Antibody Fv edits against ferrous iron transport protein A

The target was ferrous iron transport protein A from Pseudomonadota: MTAPSRPTFPLSLAEEGATVRVIAIRGGSAFVLRVAELGINVGCELAVRQREGGGLVVARGAARFALGAGMAQRILVAAEGAADESSQRSKQS

The starting Fv, with heavy chain (HC) and light chain (LC) each numbered sequentially: VH: EVQLVESGGGLVQPGGSLRLSCAASGFTFSSYRMNWVRQAPGKGLEWVSWIVSSGSSTYYADSVKGRFTISRDNAKNSLSLQMNSLRDEDTAVYYCARFVIGESGIGLDVWGQGTTVTVSS VL: DIQMTQSPSSVSASVGDRVTITCRASQGIDKFLAWYQQKPGKAPKFLIYAASSLQSGVPSRFSGSGSGTDFTLTISSLQPEDFATYYCLQVLTDLGTFGGGTKVEIK

The two are predicted to dock like this:
């Protein structure tokens, strides 16, 4: 299998209304455990509900969580479905 | 062809106001996060503000918070920057830029030509 | 805030030279770094994303490397059209940060 068809990017960059899948969590074991206490693990699907200042409100199933900017920057995601097509590059060689 | 064209720059006194516009063509404007980046004479680039594709959320550099307002009109393919309480340090070329997250890149991929704002007494 | 420190601030080089520009992040940014080229009076041009992936249409003499905090842009054989100022940009945080720039000029 080649590299994923959609790029991996920080959750902090996700648009409101996007659905994303967690690919990796940047940090030591203490941070991974803190994020896991929210039910956020690699493979988990999140829906971005709104942006608030430097943070995000996300949904995991029926549950909602406010994530600070520091957490959101360290959770790496890929778009689920249509988000990649909305980010097409503008140039051809 | 994808194009961004800025306008509305000019000479203004400190404390004054200007509204910059950016006209977009050649792509589905409503699908992209849009950005303002500025460059003071002889200086580097500073990312000033961005607005999500829907227009529902905005972000600002600390240097402009409370004075600048970014907005977009997706029906008119137009991005705006309202600049109030202008200061000497706001003198710069202001660029409109498109942000992409996709197989072809993560970053500011298309830039306009820039519009010059000069704040001087 | 994540500060991006570019070095050198300028470099004098001849056509055909190999030029290396570095960018250092104050915190780890994984591979979320882009490189831009800017000629006087012009808007920046997107060269490299994700530290090492070339934009379509960028000549193969340009390459990027690095991850974490230390990043390098290399021009393997400098051409006349490559005399410009180069900027790195971190795109990890909500509002990204440009480096201070590196001017590549004729020796």
């Amino acid at each position: 299998m080649t590299a994923p068809s959609r790029p991996t990017f920080p959750l902090s960059l996700a648009e409101e209304g996007a659905t994303v899948r967690v690919i990796a969590i940047r940090g030591g074991s203490a941070f991974v455990l803190r994020v896991a206490e929210l039910g956020i693990n690699v493979g988990c699907e999140l829906a971005v509900r709104q942006r608030e200042g430097g943070g995000l409100v996300v949904a995991r199933g029926a549950a909602r969580f406010a994530l600070g900017a520091g957490m959101a920057q360290r959770i790496l995601v890929a778009a689920e479905g249509a988000a990649d097509e909305s980010s097409q590059r503008s140039k051809q060689s | 062809e994808v194009q961004l064209v800025e306008s509305g720059g000019g000479l203004v006194q400190p404390g004054g106001s200007l509204r910059l516009s950016c006209a977009a063509s050649g792509f589905t404007f409503s699908s992209y996060r849009m950005n303002w980046v500025r460059q003071a004479p002889g200086k580097g680039l500073e990312w000033v503000s961005w607005i999500v594709s829907s227009g529902s959320s905005t972000y600002y550099a600390d240097s402009v918070k409370g004075r600048f307002t970014i907005s977009r009109d997706n029906a008119k393919n137009s991005l705006s920057l309202q600049m109030n309480s202008l200061r000497d340090e706001d003198t710069a070329v202001y660029y409109c830029a498109r942000f992409v997250i996709g197989e072809s890149g993560i970053g500011l991929d298309v830039w306009g030509q820039g519009t010059t704002v000069t704040v001087s007494s | 805030d994540i500060q991006m420190t570019q070095s050198p601030s300028s470099v004098s080089a001849s056509v055909g030279d190999r030029v290396t520009i570095t960018c250092r992040a104050s915190q780890g940014i994984d591979k979320f770094l882009a490189w831009y080229q800017q000629k006087p009076g012009k808007a920046p041009k997107f060269l490299i994303y994700a530290a090492s992936s070339l934009q379509s249409g960028v000549p193969s003499r340009f390459s990027g490397s690095g991850s974490g905090t230390d990043f390098t842009l290399t021009i393997s054989s400098l051409q006349p059209e490559d005399f410009a100022t180069y900027y790195c940009l971190q795109v990890l945080t909500d509002l990204g940060t440009f480096g201070g720039g590196t001017k590549v000029e004729i020796k």

All structures and binding changes here were predicted by a computational model, not measured.

Step 1 paired HC Glu103Arg with HC Ser104Pro in CDR-H3, and computed binding went down. Glu103 had only grazed target Ser5 and Pro7, and Ser104 had no stable contact. The variant could not be placed reliably on the target, leaving the cause unclear. The starting Fv remained the working design.

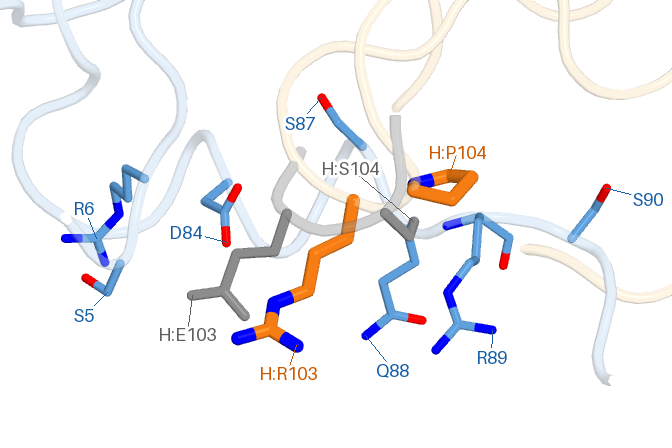
HC Glu103Arg and Ser104Pro overlaid on the earlier pose near target Ser5 and Arg6, with old side chains gray, new ones orange and target residues blue. Only one of the repeated predictions is pictured each time, with dashes for its possible hydrogen bonds; some don't hold up in repeat predictions, and the text doesn't count them.

Step 2, HC Val52Tyr in CDR-H2, left predicted affinity about the same. Valine had scarcely reached target Glu15 and Arg51. Tyrosine packed against both and against target Glu16, and hydrogen-bonded to target Arg51 and the Ala14 backbone. HC Arg33 also gained a backbone hydrogen bond to target Glu15. These additions brought no evident benefit, and the edit was dropped.

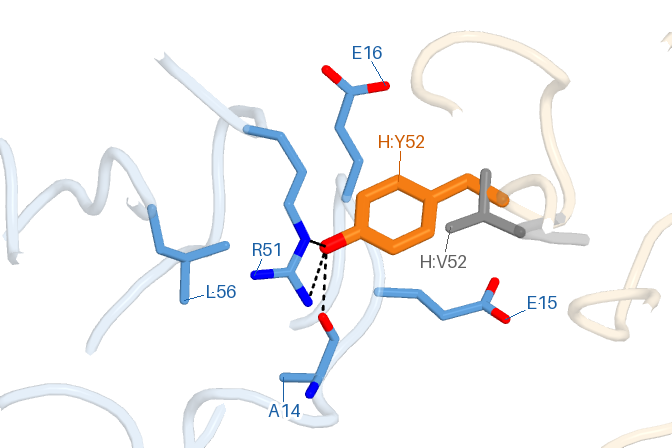
HC Val52Tyr beside target Ala14, Glu15, Glu16 and Arg51.

Step 3 combined HC Phe99Arg and HC Gly102Glu in CDR-H3 and was expected to reduce affinity. Phe99 had brushed target Leu13, and Gly102 target Pro7. Charges may have suited these nonpolar neighbors poorly, but no dependable pose was available to check.

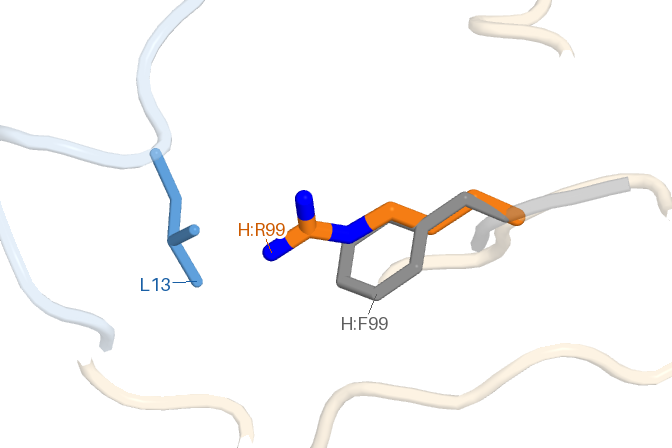
HC Phe99Arg overlaid on the earlier pose beside target Leu13.

In step 4, HC Arg33His in CDR-H1 and HC Gly102Arg in CDR-H3 sent computed binding sharply down. Arg33 had formed a salt bridge with target Glu15 and a hydrogen bond to the target Leu13 backbone. The shorter, mostly neutral histidine probably could not replace these, although the pose was uncertain and the second edit may have contributed.

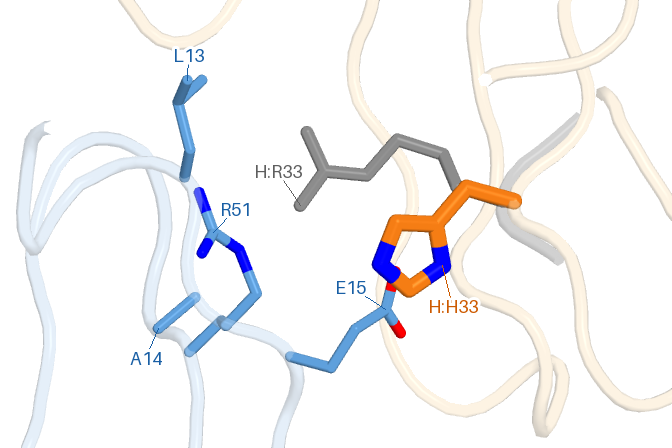
HC Arg33His overlaid on the earlier pose near target Leu13, Glu15 and Arg51.

Step 5 tested HC Ser104Pro alone, and computed binding fell. The serine had no consistent target contact to lose, and the variant's placement was unreliable. Proline may have restricted the shape of CDR-H3, which could also have mattered in step 1.

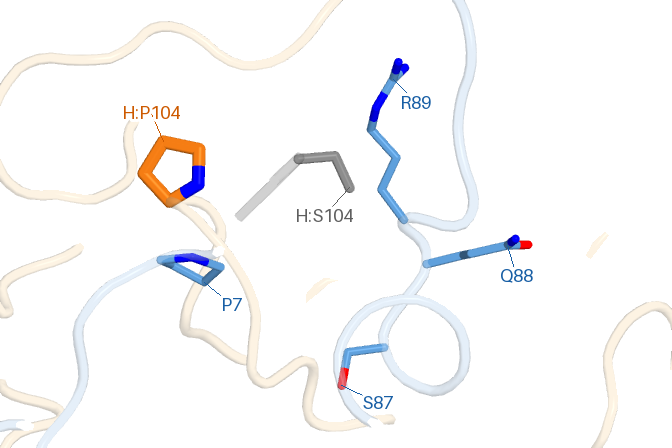
HC Ser104Pro overlaid on the earlier pose near target Pro7 and Gln88.

Step 6, HC Val52Asn in CDR-H2 with HC Val100His in CDR-H3, made little difference to expected affinity. Asn52 only skimmed target Glu15 and Glu16, and position 100 had no lasting contact before or after. Neither edit was kept.

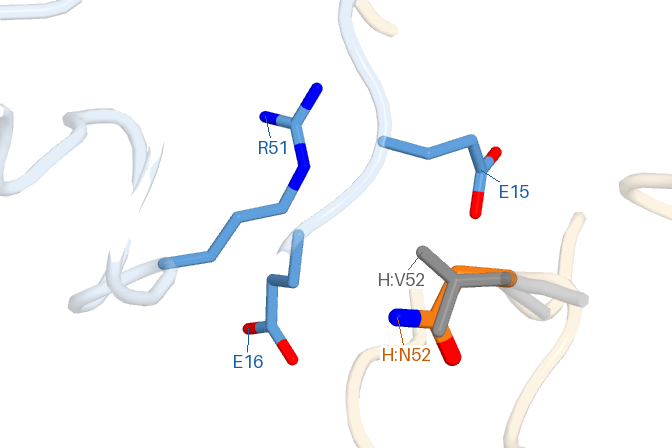
HC Val52Asn beside target Glu15, Glu16 and Arg51.

Step 7 put HC Ile101His and HC Glu103Trp into CDR-H3 and was expected to reduce affinity greatly. Ile101 had packed against target Phe9 and Leu13, a hydrophobic patch likely to disfavor polar histidine. The variant had no trustworthy pose, and the bulky tryptophan could have shared the blame.

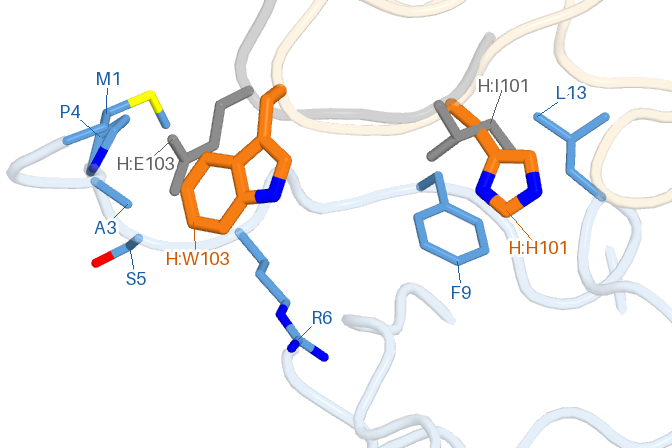
HC Ile101His and Glu103Trp with target Pro4, Ser5, Phe9 and Leu13.

Step 8 paired HC Val52Ser in CDR-H2 with LC Asp30Ile in CDR-L1, and computed binding went up. Ser52 only grazed target Glu15, while Ile30 lay against target Arg26 as aspartate had. Isoleucine may have better suited the arginine's nonpolar stem, but the pose also shifted and neither edit was tested alone. Both entered the working design.

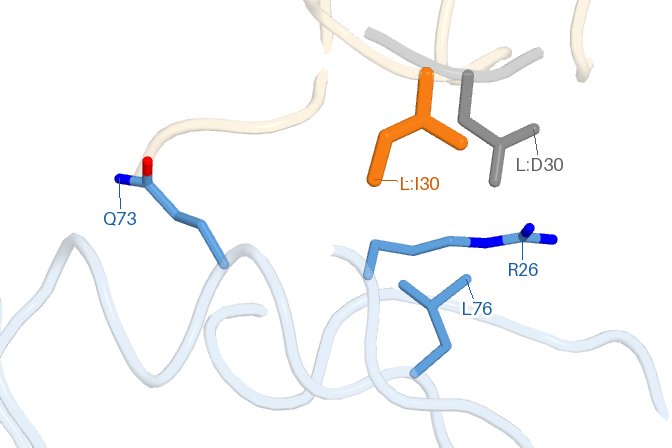
LC Asp30Ile with target Arg26, Gln73 and Leu76.

Step 9, HC Val100Thr in CDR-H3, was expected to enhance affinity. Neither residue held a stable contact with the target, so contacts did not explain the gain. Threonine adds a hydroxyl at nearly the same size, which might have helped the loop's conformation. The edit was carried forward.

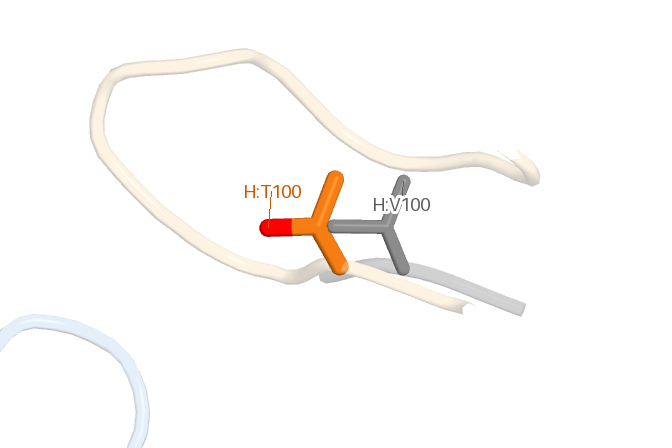
HC Val100Thr, with no target residue close enough to draw.

With HC Ser53Thr in CDR-H2 and LC Val91Asp in CDR-L3, step 10 lowered computed binding steeply. Ser53 had hydrogen-bonded to target Glu15 through both backbone and side chain, and Val91 had lightly touched target Leu13. An added methyl could have disturbed those bonds, or a charge beside leucine could have been costly. The uncertain pose left both possibilities open.

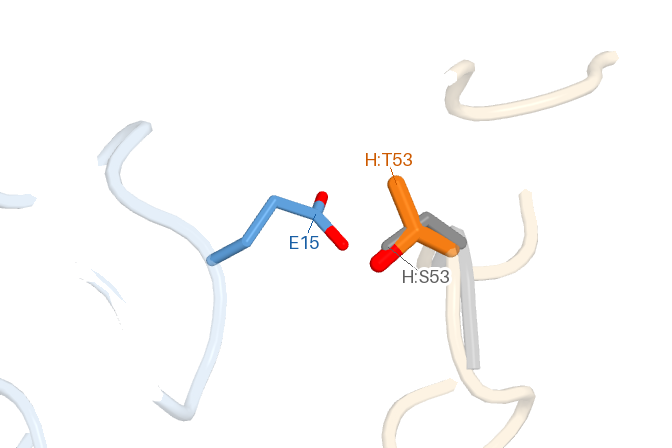
HC Ser53Thr overlaid on the earlier pose beside target Glu15.

Step 11 tried HC Ser52Lys, and computed binding went far down. Serine had just reached target Glu15, and the lysine variant could not be positioned with confidence. Since tyrosine had been tolerated here earlier, size alone seemed a weaker explanation than positive charge near target Arg51.

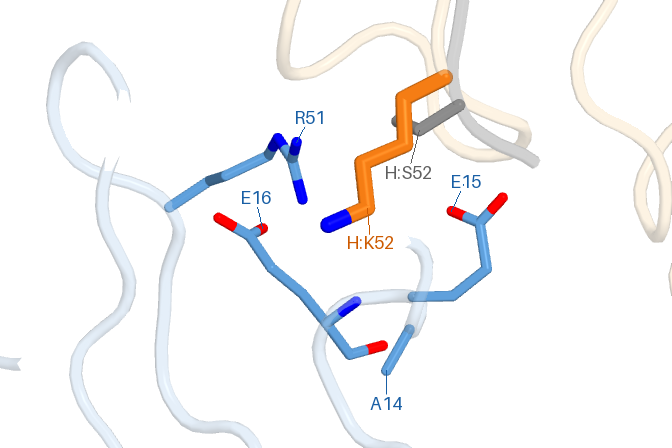
HC Ser52Lys with target Glu15, Glu16 and Arg51.

Step 12, LC Leu92Trp with LC Asp94Glu in CDR-L3, was expected to reduce affinity substantially. Trp92 still packed against target Pro10 and Gln73, but its backbone hydrogen bond went to target Gln73 instead of Ser12. Glu94 retained the salt bridge to target Arg51. HC Ser54 gained a hydrogen bond to target Glu16, and HC Ser57 gained packing against Arg51. Losing the Ser12 bond may have mattered, but the contacts gave no clear reason for so large a drop.

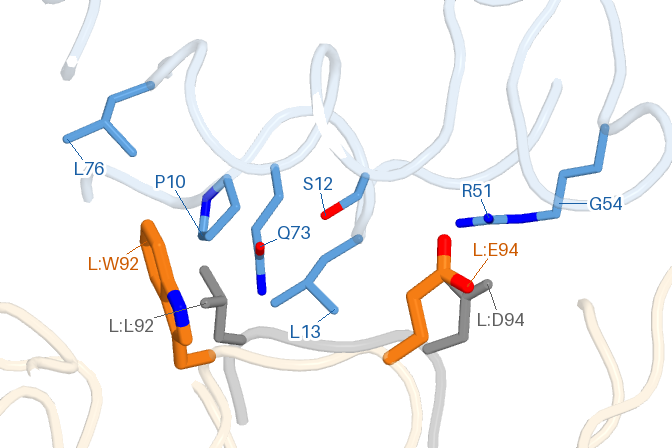
LC Leu92Trp and Asp94Glu with target Pro10, Ser12, Arg51 and Gln73.

In step 13, HC Phe99Ile in CDR-H3 and LC Thr93Gln in CDR-L3 brought a large fall in computed binding. Both original residues had brushed target Leu13, and Thr93 also target Gln73. They may have supported the loops' shapes, but without a reliable pose the loss went unexplained.

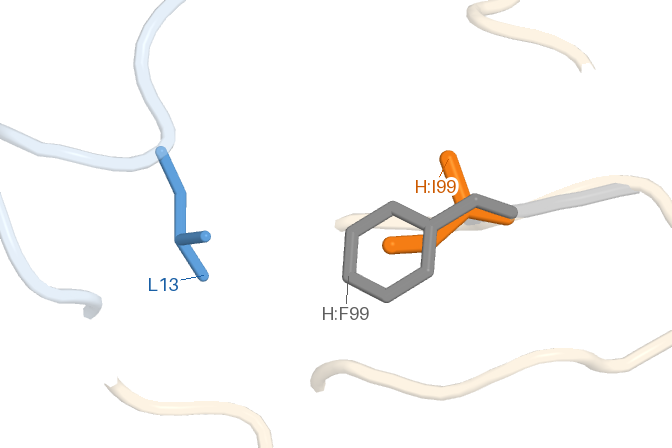
HC Phe99Ile overlaid on the earlier pose beside target Leu13.

Step 14 joined HC Tyr32His in CDR-H1 with LC Phe32Gly in CDR-L1, and predicted affinity dropped heavily. HC Tyr32 had only skimmed target Ser86, whereas LC Phe32 had rested against target Thr8, Phe9, Pro10 and Leu76. Removing that ring from a largely hydrophobic surface seemed the likelier cause, though the edits were not separated and the new pose was doubtful.

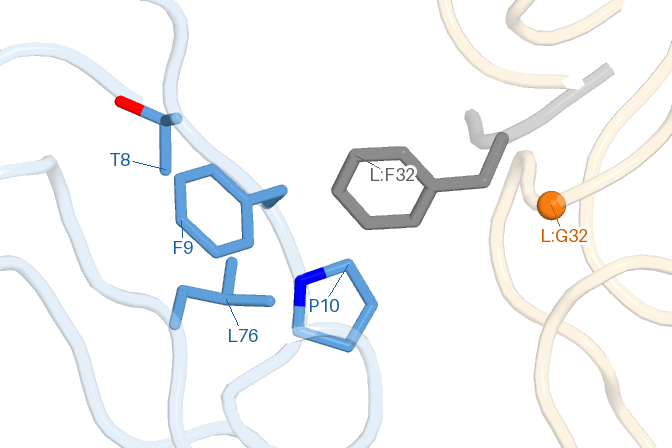
LC Phe32Gly with target Thr8, Phe9, Pro10 and Leu76.

Step 15 combined LC Val91Leu and LC Asp94Ala in CDR-L3, and computed binding went sharply up. Leu91 lightly touched target Pro10 as well as Leu13. Ala94 gave up the salt bridge to target Arg51, only grazing that residue and target Ser12. Elsewhere, HC Tyr32 gained a hydrogen bond to the target Lys91 backbone. A better nonpolar fit or the new bond may have outweighed the lost charge pair, but neither edit could be credited alone. Both joined the working design.

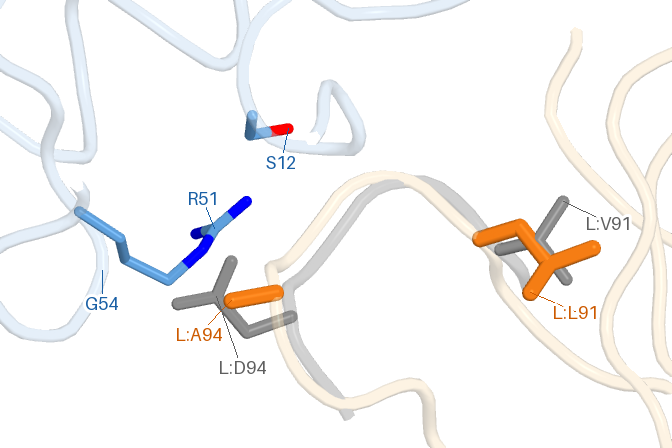
LC Val91Leu and Asp94Ala with target Ser12, Arg51 and Gly54.

Step 16, HC Ile106Tyr in CDR-H3, was expected to reduce affinity strongly. Isoleucine had packed against target Pro7. Tyrosine lay against target Phe9 and Leu13 instead, and HC Tyr32 lost its bond to target Lys91. The larger ring may have crowded the patch already used by HC Ile101.

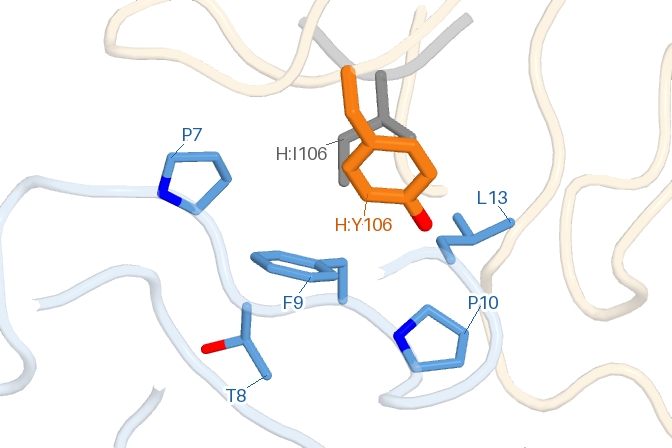
HC Ile106Tyr with target Pro7, Phe9 and Leu13.

Step 17 paired HC Ile106Phe in CDR-H3 with LC Thr93Ile in CDR-L3, and computed binding fell steeply. The edits replaced the isoleucine against target Pro7 and a threonine that grazed target Ser12, Leu13 and Gln73. The result fitted a poor tolerance for rings at HC 106, although the second edit and an unreliable pose limited that inference.

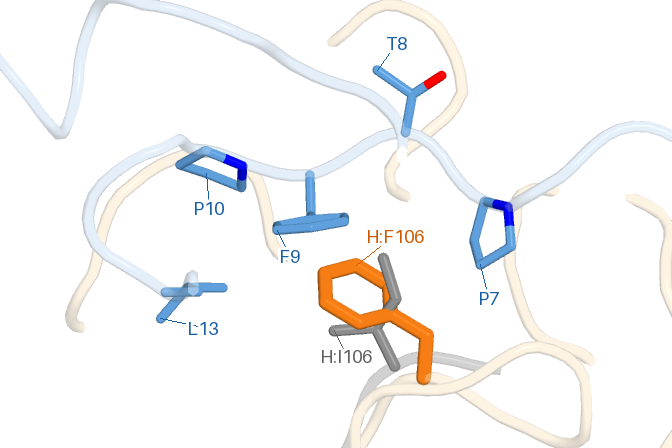
HC Ile106Phe with target Pro7, Phe9 and Leu13.

The best design overall was the working design from step 15, with predicted binding far above the start. It carried HC Val52Ser and Val100Thr, and LC Asp30Ile, Val91Leu and Asp94Ala: VH: EVQLVESGGGLVQPGGSLRLSCAASGFTFSSYRMNWVRQAPGKGLEWVSWISSSGSSTYYADSVKGRFTISRDNAKNSLSLQMNSLRDEDTAVYYCARFTIGESGIGLDVWGQGTTVTVSS VL: DIQMTQSPSSVSASVGDRVTITCRASQGIIKFLAWYQQKPGKAPKFLIYAASSLQSGVPSRFSGSGSGTDFTLTISSLQPEDFATYYCLQLLTALGTFGGGTKVEIK

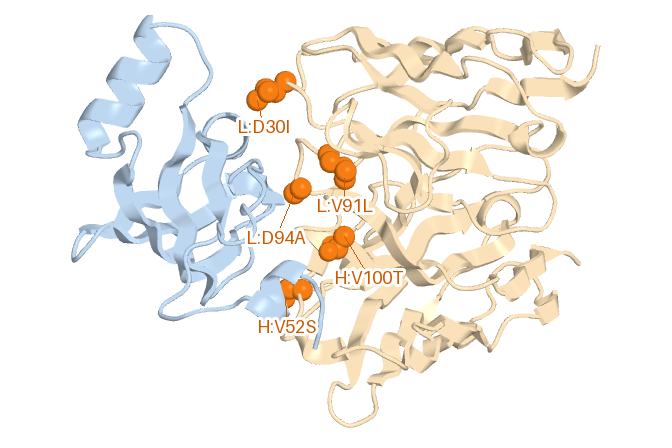
The whole final complex, with the target pale blue, the binder pale orange and side chains that differ from the start as orange spheres.

The predictions favored hydrophobic side chains over the target's N-terminal stretch and its neighbors. HC Ile101 covered target Phe9 and Leu13, HC Ile106 met target Pro7, and the ring of LC Phe32 spanned target Thr8 to Pro10 and Leu76. LC Leu92 packed against target Pro10 and Gln73 while its backbone bonded to Ser12, and LC Ile30 lay against target Arg26 and Leu76. The target's acidic Glu15 and Glu16 were matched by the positive charge of HC Arg33 and the small hydroxyl side chains of HC Ser53 and Ser56. HC Trp50 and Ser57 packed against target Arg51, and HC Tyr32 engaged target Lys91.

Around that core, the predictions favored threonine at HC 100, serine at HC 52 together with isoleucine at LC 30, and leucine at LC 91 together with alanine at LC 94. They disfavored lysine at HC 52, proline at HC 104 and aromatic rings at HC 106. Paired edits also argued, less directly, against new charges near target Leu13 and against replacing the core residues. Added contacts did not reliably improve computed binding, and the salt bridge to target Arg51 was dispensable.